# Mutating a helical minibinder against a phage tail assembly chaperone

Binding a surface that mixes aromatic rings with polar groups poses a chemical trade-off. Covering the rings with nonpolar side chains is favorable, but any hydroxyl or backbone group buried along the way loses its water and needs a new hydrogen-bond partner. That was the problem at this site on a tail assembly chaperone from an unclassified Caudoviricetes phage (the sequence may be a single domain of it).

Target: MTGSKGKTDMKFYLTFGVQYPSVPHPTWAGADKDGWVAIEARDYDAARELAVAHFKTHWSMLYPAEHFPEEYNKRRFYPKGQLALLTAEGMEVKP

Starting minibinder, 90 residues: QSAKFLVKLLKNKEDPTPDDLIDMLKFVAYEVTDEKSKSFIDRVIKVLDKFTKKQILVALKSVLKKLKKSGASSNAIALEEGIIEVVESQ

Co-folded model of the target and the binder:
């Protein structure tokens, strides 16, 4: 049995600490204090599993979309915006 | 309630770092409408990663005092109180 994906997926936002990329990130060279990784998963636990699989413990916070005001955060704190999209299929880096 | 959920996310971190606290302060700044309070929080955000735990607590409590004095929303106050509680529990 294969599960349906994307149709019921929720959106999450993963942030990194202020030390990246000045300090090389252990698992992903794209990690950057000025952006976020969007994660699409069926729930918070699934999103967190994807975060840990790709970044281990080297991320700051993982927010459900309703707790991450994207336009405000891009304007004020994360000028690079979305760095990548992470799903069960893998990570798609934004050009 | 947004504040309780965000504090729970912070508590799920086994050893919250200054980076995690800065992320949460960004949400306090978002909830605040008073521009002087927002500016103070922004200044705290810029220096927090260089503070000791005692200095972090002083800064967080100063933010809380400003929020209460300026009549910030119960959500903003609850979030700031939750951040302080997490730091004090370390």

All the structures and binding effects described here were calculated, not measured.

In the starting model, the binder's first two helices lay over the target's strand residues S60, M61, Y63 and P64. Helix 2 continued toward the target's Y72, F77 and Y78, and helix 3 reached its V18, R76 and F77. Each step mutated the incumbent, meaning the best design up to that point, and was compared with it.

## Step 1: F27W

F27W was predicted to diminish binding. In binder helix 2, F27 had rested against the target's Y63, H67, F68 and P69. Tryptophan kept most of these neighbors and added a hydrogen bond to the H67 backbone, but lost F68. The larger ring system may have fitted this space less well, at a cost the new bond did not repay.

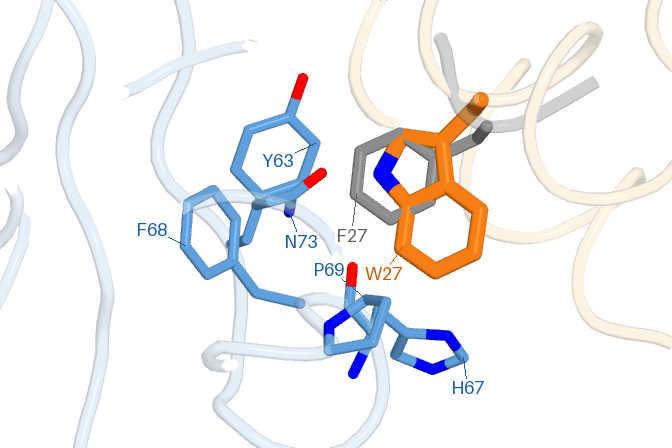
F27W near the target's Y63, H67, F68 and P69, with the old side chain in gray, the new one in orange and target residues in blue. Throughout, dashed lines are the polar contacts of just the one model drawn; the text counts only contacts that most of the models share.

## Step 2: K13F

With K13F in helix 1, the design ranked much worse. The lysine had hydrogen-bonded to the target backbone at W59 and S60 while lying against M61. The mutant could not be placed reliably on the target, so its contacts were unknown. Lysine offers a greasy stem with a donor at the tip, and phenylalanine could plausibly replace only the greasy part.

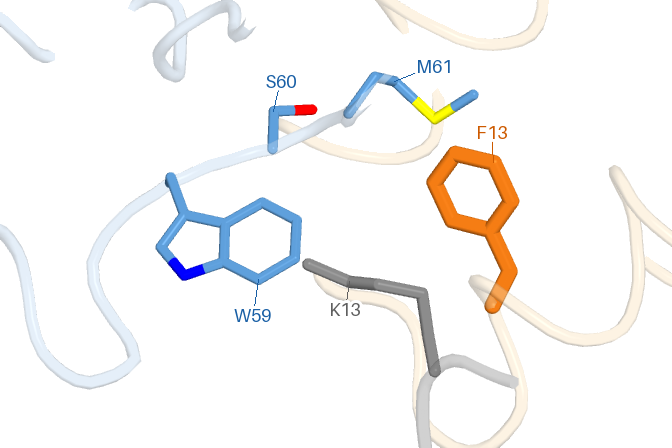
K13F beside the target's W59, S60 and M61.

## Step 3: A29Y

A29Y was predicted to boost binding substantially. The alanine in helix 2 had only grazed the target's Y72, whereas tyrosine reached Y72, R76 and F77 and hydrogen-bonded to R76. Elsewhere, binder F27 lost contact with the target's P69, and binder K38 no longer sat near the like charge of R76. Filling underused space probably helped, perhaps along with reduced repulsion. This design became the incumbent.

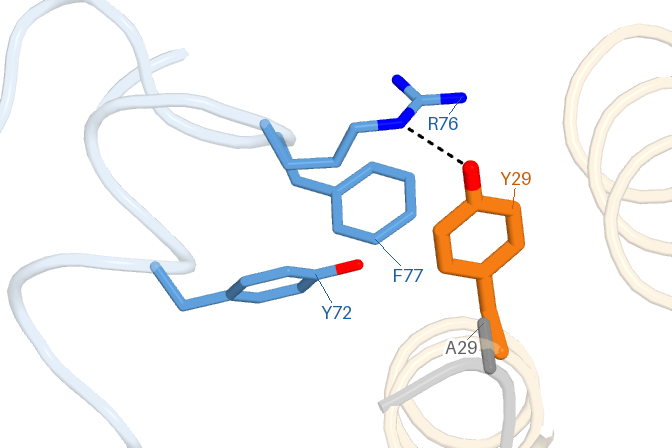
A29Y with the target's Y72, R76 and F77.

## Step 4: D23F

Predicted binding fell sharply with D23F. From helix 2, the aspartate had hydrogen-bonded to the target's T15, Y63 and Y78 and touched M61. No trustworthy arrangement of the mutant complex emerged. A carboxylate suits a cluster of hydroxyls, and a phenyl ring would probably have crowded them while leaving them without a partner.

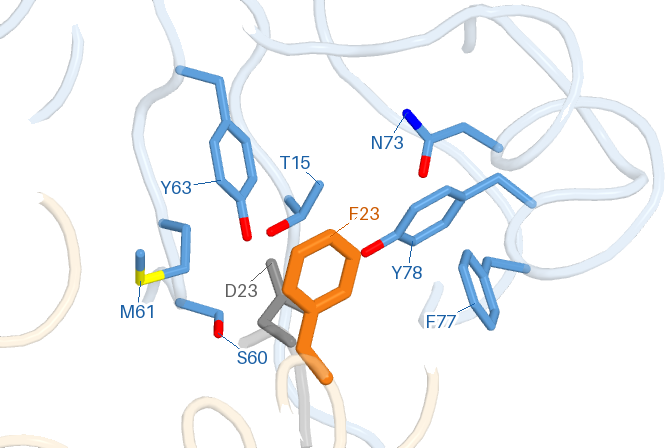
D23F among the target's T15, S60, M61, Y63 and Y78.

## Step 5: K26S

The K26S mutant was predicted to bind far more weakly. K26, also in helix 2, had stretched along the target's F77 and Y78 and hydrogen-bonded to Y78. The mutant's position on the target was uncertain. Serine is polar too, but it was presumably too short to cover the rings or reach the same partner.

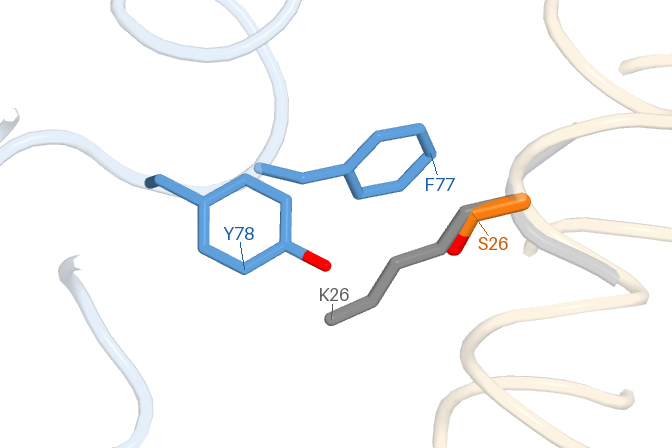
K26S near the target's F77 and Y78, with the variant laid onto the earlier design's pose.

## Step 6: F5Y

F5Y ranked better and was carried forward. Both the old and new rings in helix 1 leaned on the target's P64 and H67, and the added hydroxyl had no evident hydrogen-bond partner. The change elsewhere, binder K46 coming near the target's R76, looked unfavorable if anything. The contacts therefore did not explain the gain.

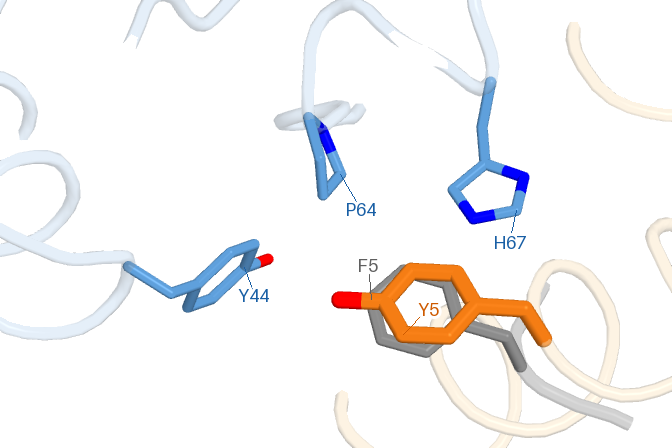
F5Y next to the target's Y44, P64 and H67.

## Step 7: D23I and Y30I

Together, D23I and Y30I were predicted to diminish binding severely. In helix 2, D23 had bonded to the target's T15, Y63 and Y78, while Y30 had covered its P69 and Y72. The double mutant gave no dependable model of the complex. Isoleucine can supply neither a carboxylate's hydrogen bonds nor a flat aromatic face. The result agreed with D23F, although the loss could not be divided between the mutations.

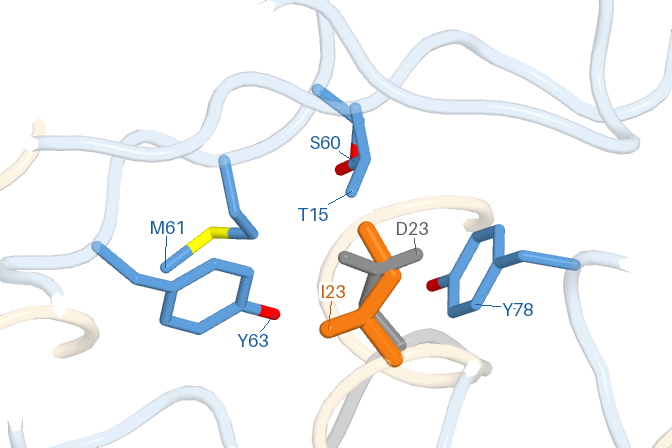
D23I near the target's T15, Y63 and Y78, with the variant laid onto the earlier design's pose.

## Step 8: F27M

The design carrying F27M was predicted to bind more tightly and took over as the incumbent. Phenylalanine had by then been touching the target's Y63 and F68; methionine kept both and recovered P69. Binder K13 regained its bond to the target's W59 backbone, and Y29 regained contact with Y72. Meanwhile, binder D23 lost its bond to Y78, and K46 was no longer near R76. Read alongside F27W, this suggested that a slim, flexible side chain fitted here better than a rigid ring.

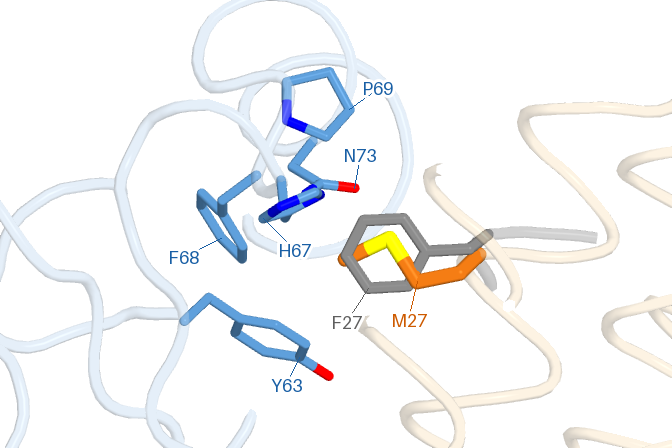
F27M with the target's Y63, H67, F68 and P69.

## Step 9: L6Q and Y30I

The combination of L6Q and Y30I ranked far worse. In helix 1, leucine had sat against the target's Y63, but glutamine met H67 instead. Isoleucine at binder position 30 still touched the target's P69 and Y72. Binder M24 lost the target's M61 and Y63, and D19 lost its bond to the V18 backbone, though D23 recovered Y78. Uncovering Y63 was a plausible cause, but neither mutation was tested alone.

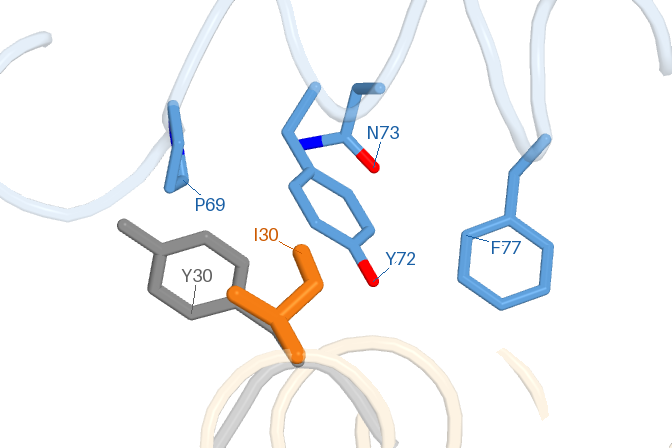
Y30I beside the target's P69, Y72, N73 and F77.

## Step 10: Y30E

Y30E weakened predicted binding. Where tyrosine had lain against the target's P69 and Y72, glutamate only brushed P69 and E70. Binder K38 also lost a hydrogen bond to Y72. Aromatic rings sit well against proline and other rings, so the likely cost was lost packing, possibly compounded by bringing an acid near the target's E70.

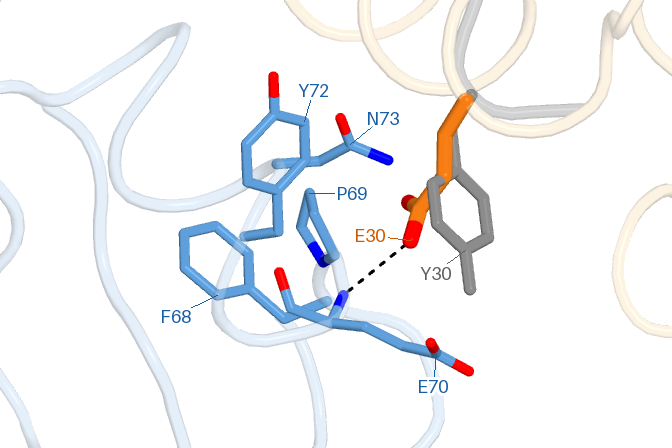
Y30E near the target's P69, E70 and Y72.

## Step 11: Y29W

Y29W left the design ranking worse than the incumbent. Tryptophan stayed against the target's R76 and F77 but gave up tyrosine's contact with Y72 and its hydrogen bond to R76. Binder K38 lost its bond to Y72, while D23 regained one to Y78. Extra ring area evidently bought nothing here, perhaps because the wider indole fitted awkwardly.

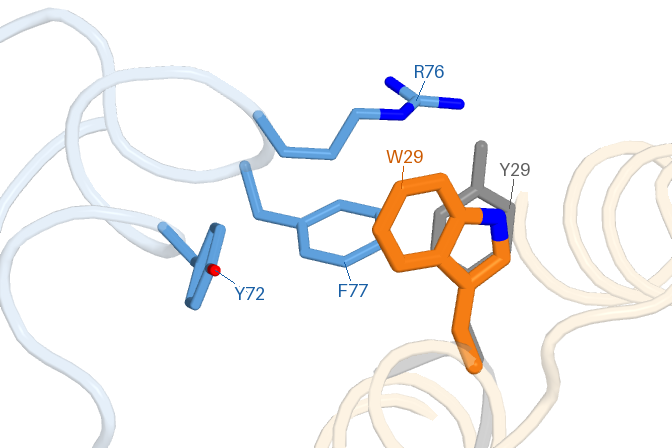
Y29W with the target's Y72, R76 and F77.

## Step 12: K26Y

A large drop in predicted binding followed K26Y. The lysine's packing against the target's F77 and Y78, and its bond to Y78, had no clear counterpart because the mutant could not be positioned with confidence. Both a small polar residue and a large aromatic one had now fared badly. That pointed to lysine's combination of reach, flexibility and positive charge, which suits electron-rich rings.

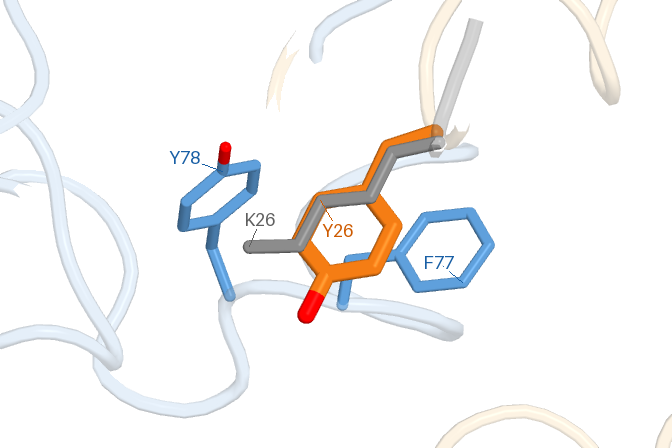
K26Y next to the target's F77 and Y78.

## Step 13: M24Y

M24Y was predicted to bind much more weakly. The methionine in helix 2 had touched the target's M61 and Y63, whereas tyrosine kept only M61. Binder M27 also lost the target's F68. Binder L6 picked up H67, and D23 gained bonds to S60 and Y78, but these did not compensate. A stiff ring may have disturbed the close fit around Y63.

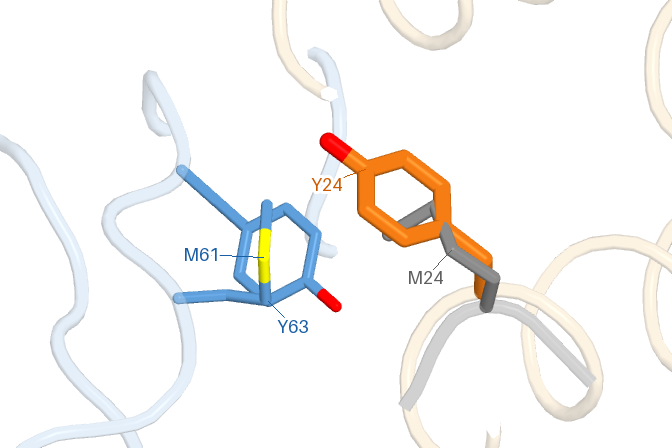
M24Y beside the target's M61 and Y63.

## Step 14: D20N and Y29V

Paired in helix 2, D20N and Y29V were predicted to boost binding, and both were kept. Asparagine preserved aspartate's hydrogen bond to the target's S60 and its contact with M61. It also added a bond to the S60 backbone, which made chemical sense because an amide can donate as well as accept. Valine retained only F77 from tyrosine's contacts.

Nearby, binder D23 exchanged the target's Y63 for S60 and Y78, while K13 and K38 lost their bonds to the target's W59 and Y72, respectively. Neither mutation could be credited separately. The result did show that a well-ranked design could do without a ring at position 29 or its bond to R76.

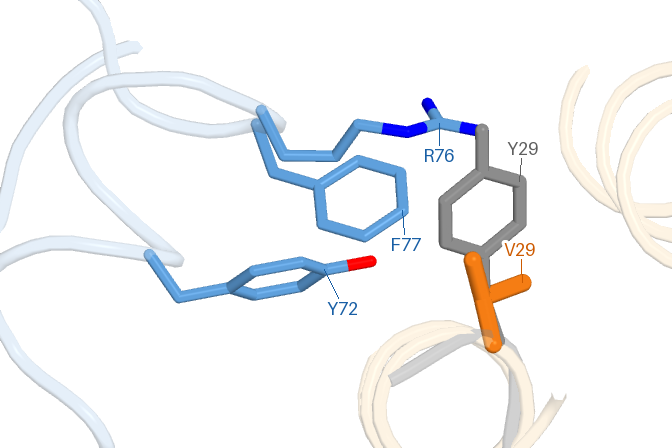
Y29V near the target's Y72, R76 and F77.

## Step 15: L10M

With L10M, the design ranked far worse. Both leucine and methionine at this helix 1 position made only marginal contact with the target's M61, so direct contacts explained little. However, binder K13 lost its bond to the target's S60 backbone, and M24 lost M61 and Y63. Leucine may have been supporting the binder's own packing and holding those residues in place.

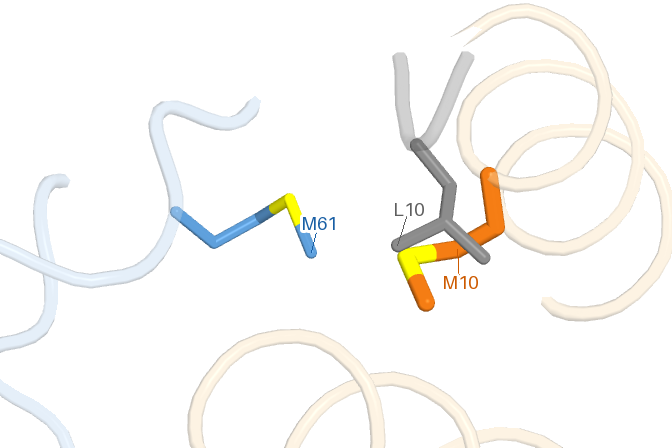
L10M near the target's M61.

## Step 16: D49Q

D49Q was predicted to diminish binding. In helix 3, both aspartate and glutamine touched the target's V18. Farther away, binder K13 lost the target's M61, and M24 lost M61 and Y63. Removing the charge or lengthening the side chain may have shifted the binder, but the local contacts gave no clear reason.

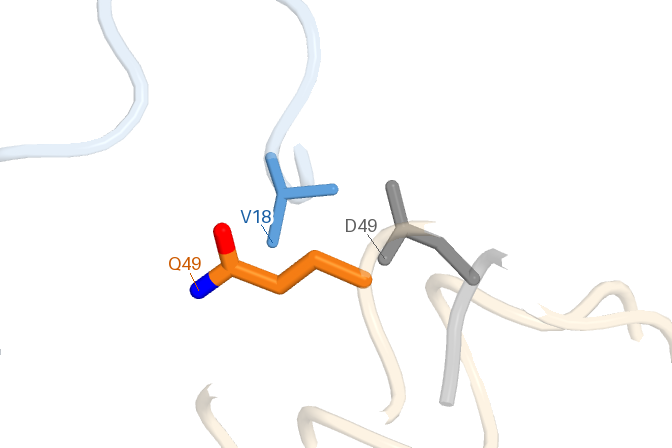
D49Q beside the target's V18.

## The final design

The best design came from step 14 and differed from the start by F5Y, D20N, F27M and A29V. It ranked far better than the starting binder, and its interface was modelled with confidence.

Final sequence: QSAKYLVKLLKNKEDPTPDNLIDMLKMVVYEVTDEKSKSFIDRVIKVLDKFTKKQILVALKSVLKKLKKSGASSNAIALEEGIIEVVESQ

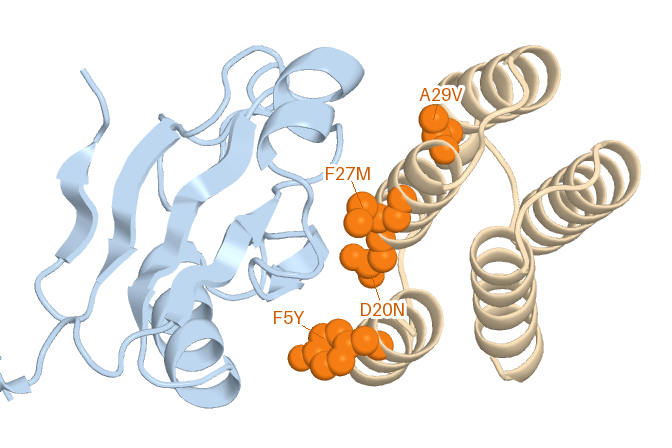
The whole final complex, with the target in pale blue, the binder in pale orange and the side chains that differ from the start as orange spheres.

## What this target wants from a binder

The predictions favored precise polar contacts beside well-fitted nonpolar ones. On the polar side, that meant aspartate at binder position 23 for the target's T15, S60 and Y78, lysine at 13 for the S60 backbone, and lysine at 26 along F77 and Y78. Asparagine at 20 suited S60, although it was only tested alongside Y29V.

Around the target's M61 and Y63, the models favored flexible methionines at binder positions 24 and 27, with leucines retained at 6 and 10. Tyrosines at 5 and 30 covered the target's P64 and H67, and its P69 and Y72, respectively. Position 29 appeared to need more than alanine to reach F77, and both tyrosine and valine featured in improved designs. In helix 3, aspartate was preferred to glutamine at 49, while the salt bridge from D42 to the target's R76 persisted but was never tested.

The predictions argued against aromatic replacements at 13, 23, 24 and 26, serine at 26, tryptophan at 27 or 29, and glutamate at 30. They also cautioned against treating a residue with little target contact, such as binder L10, as free to change.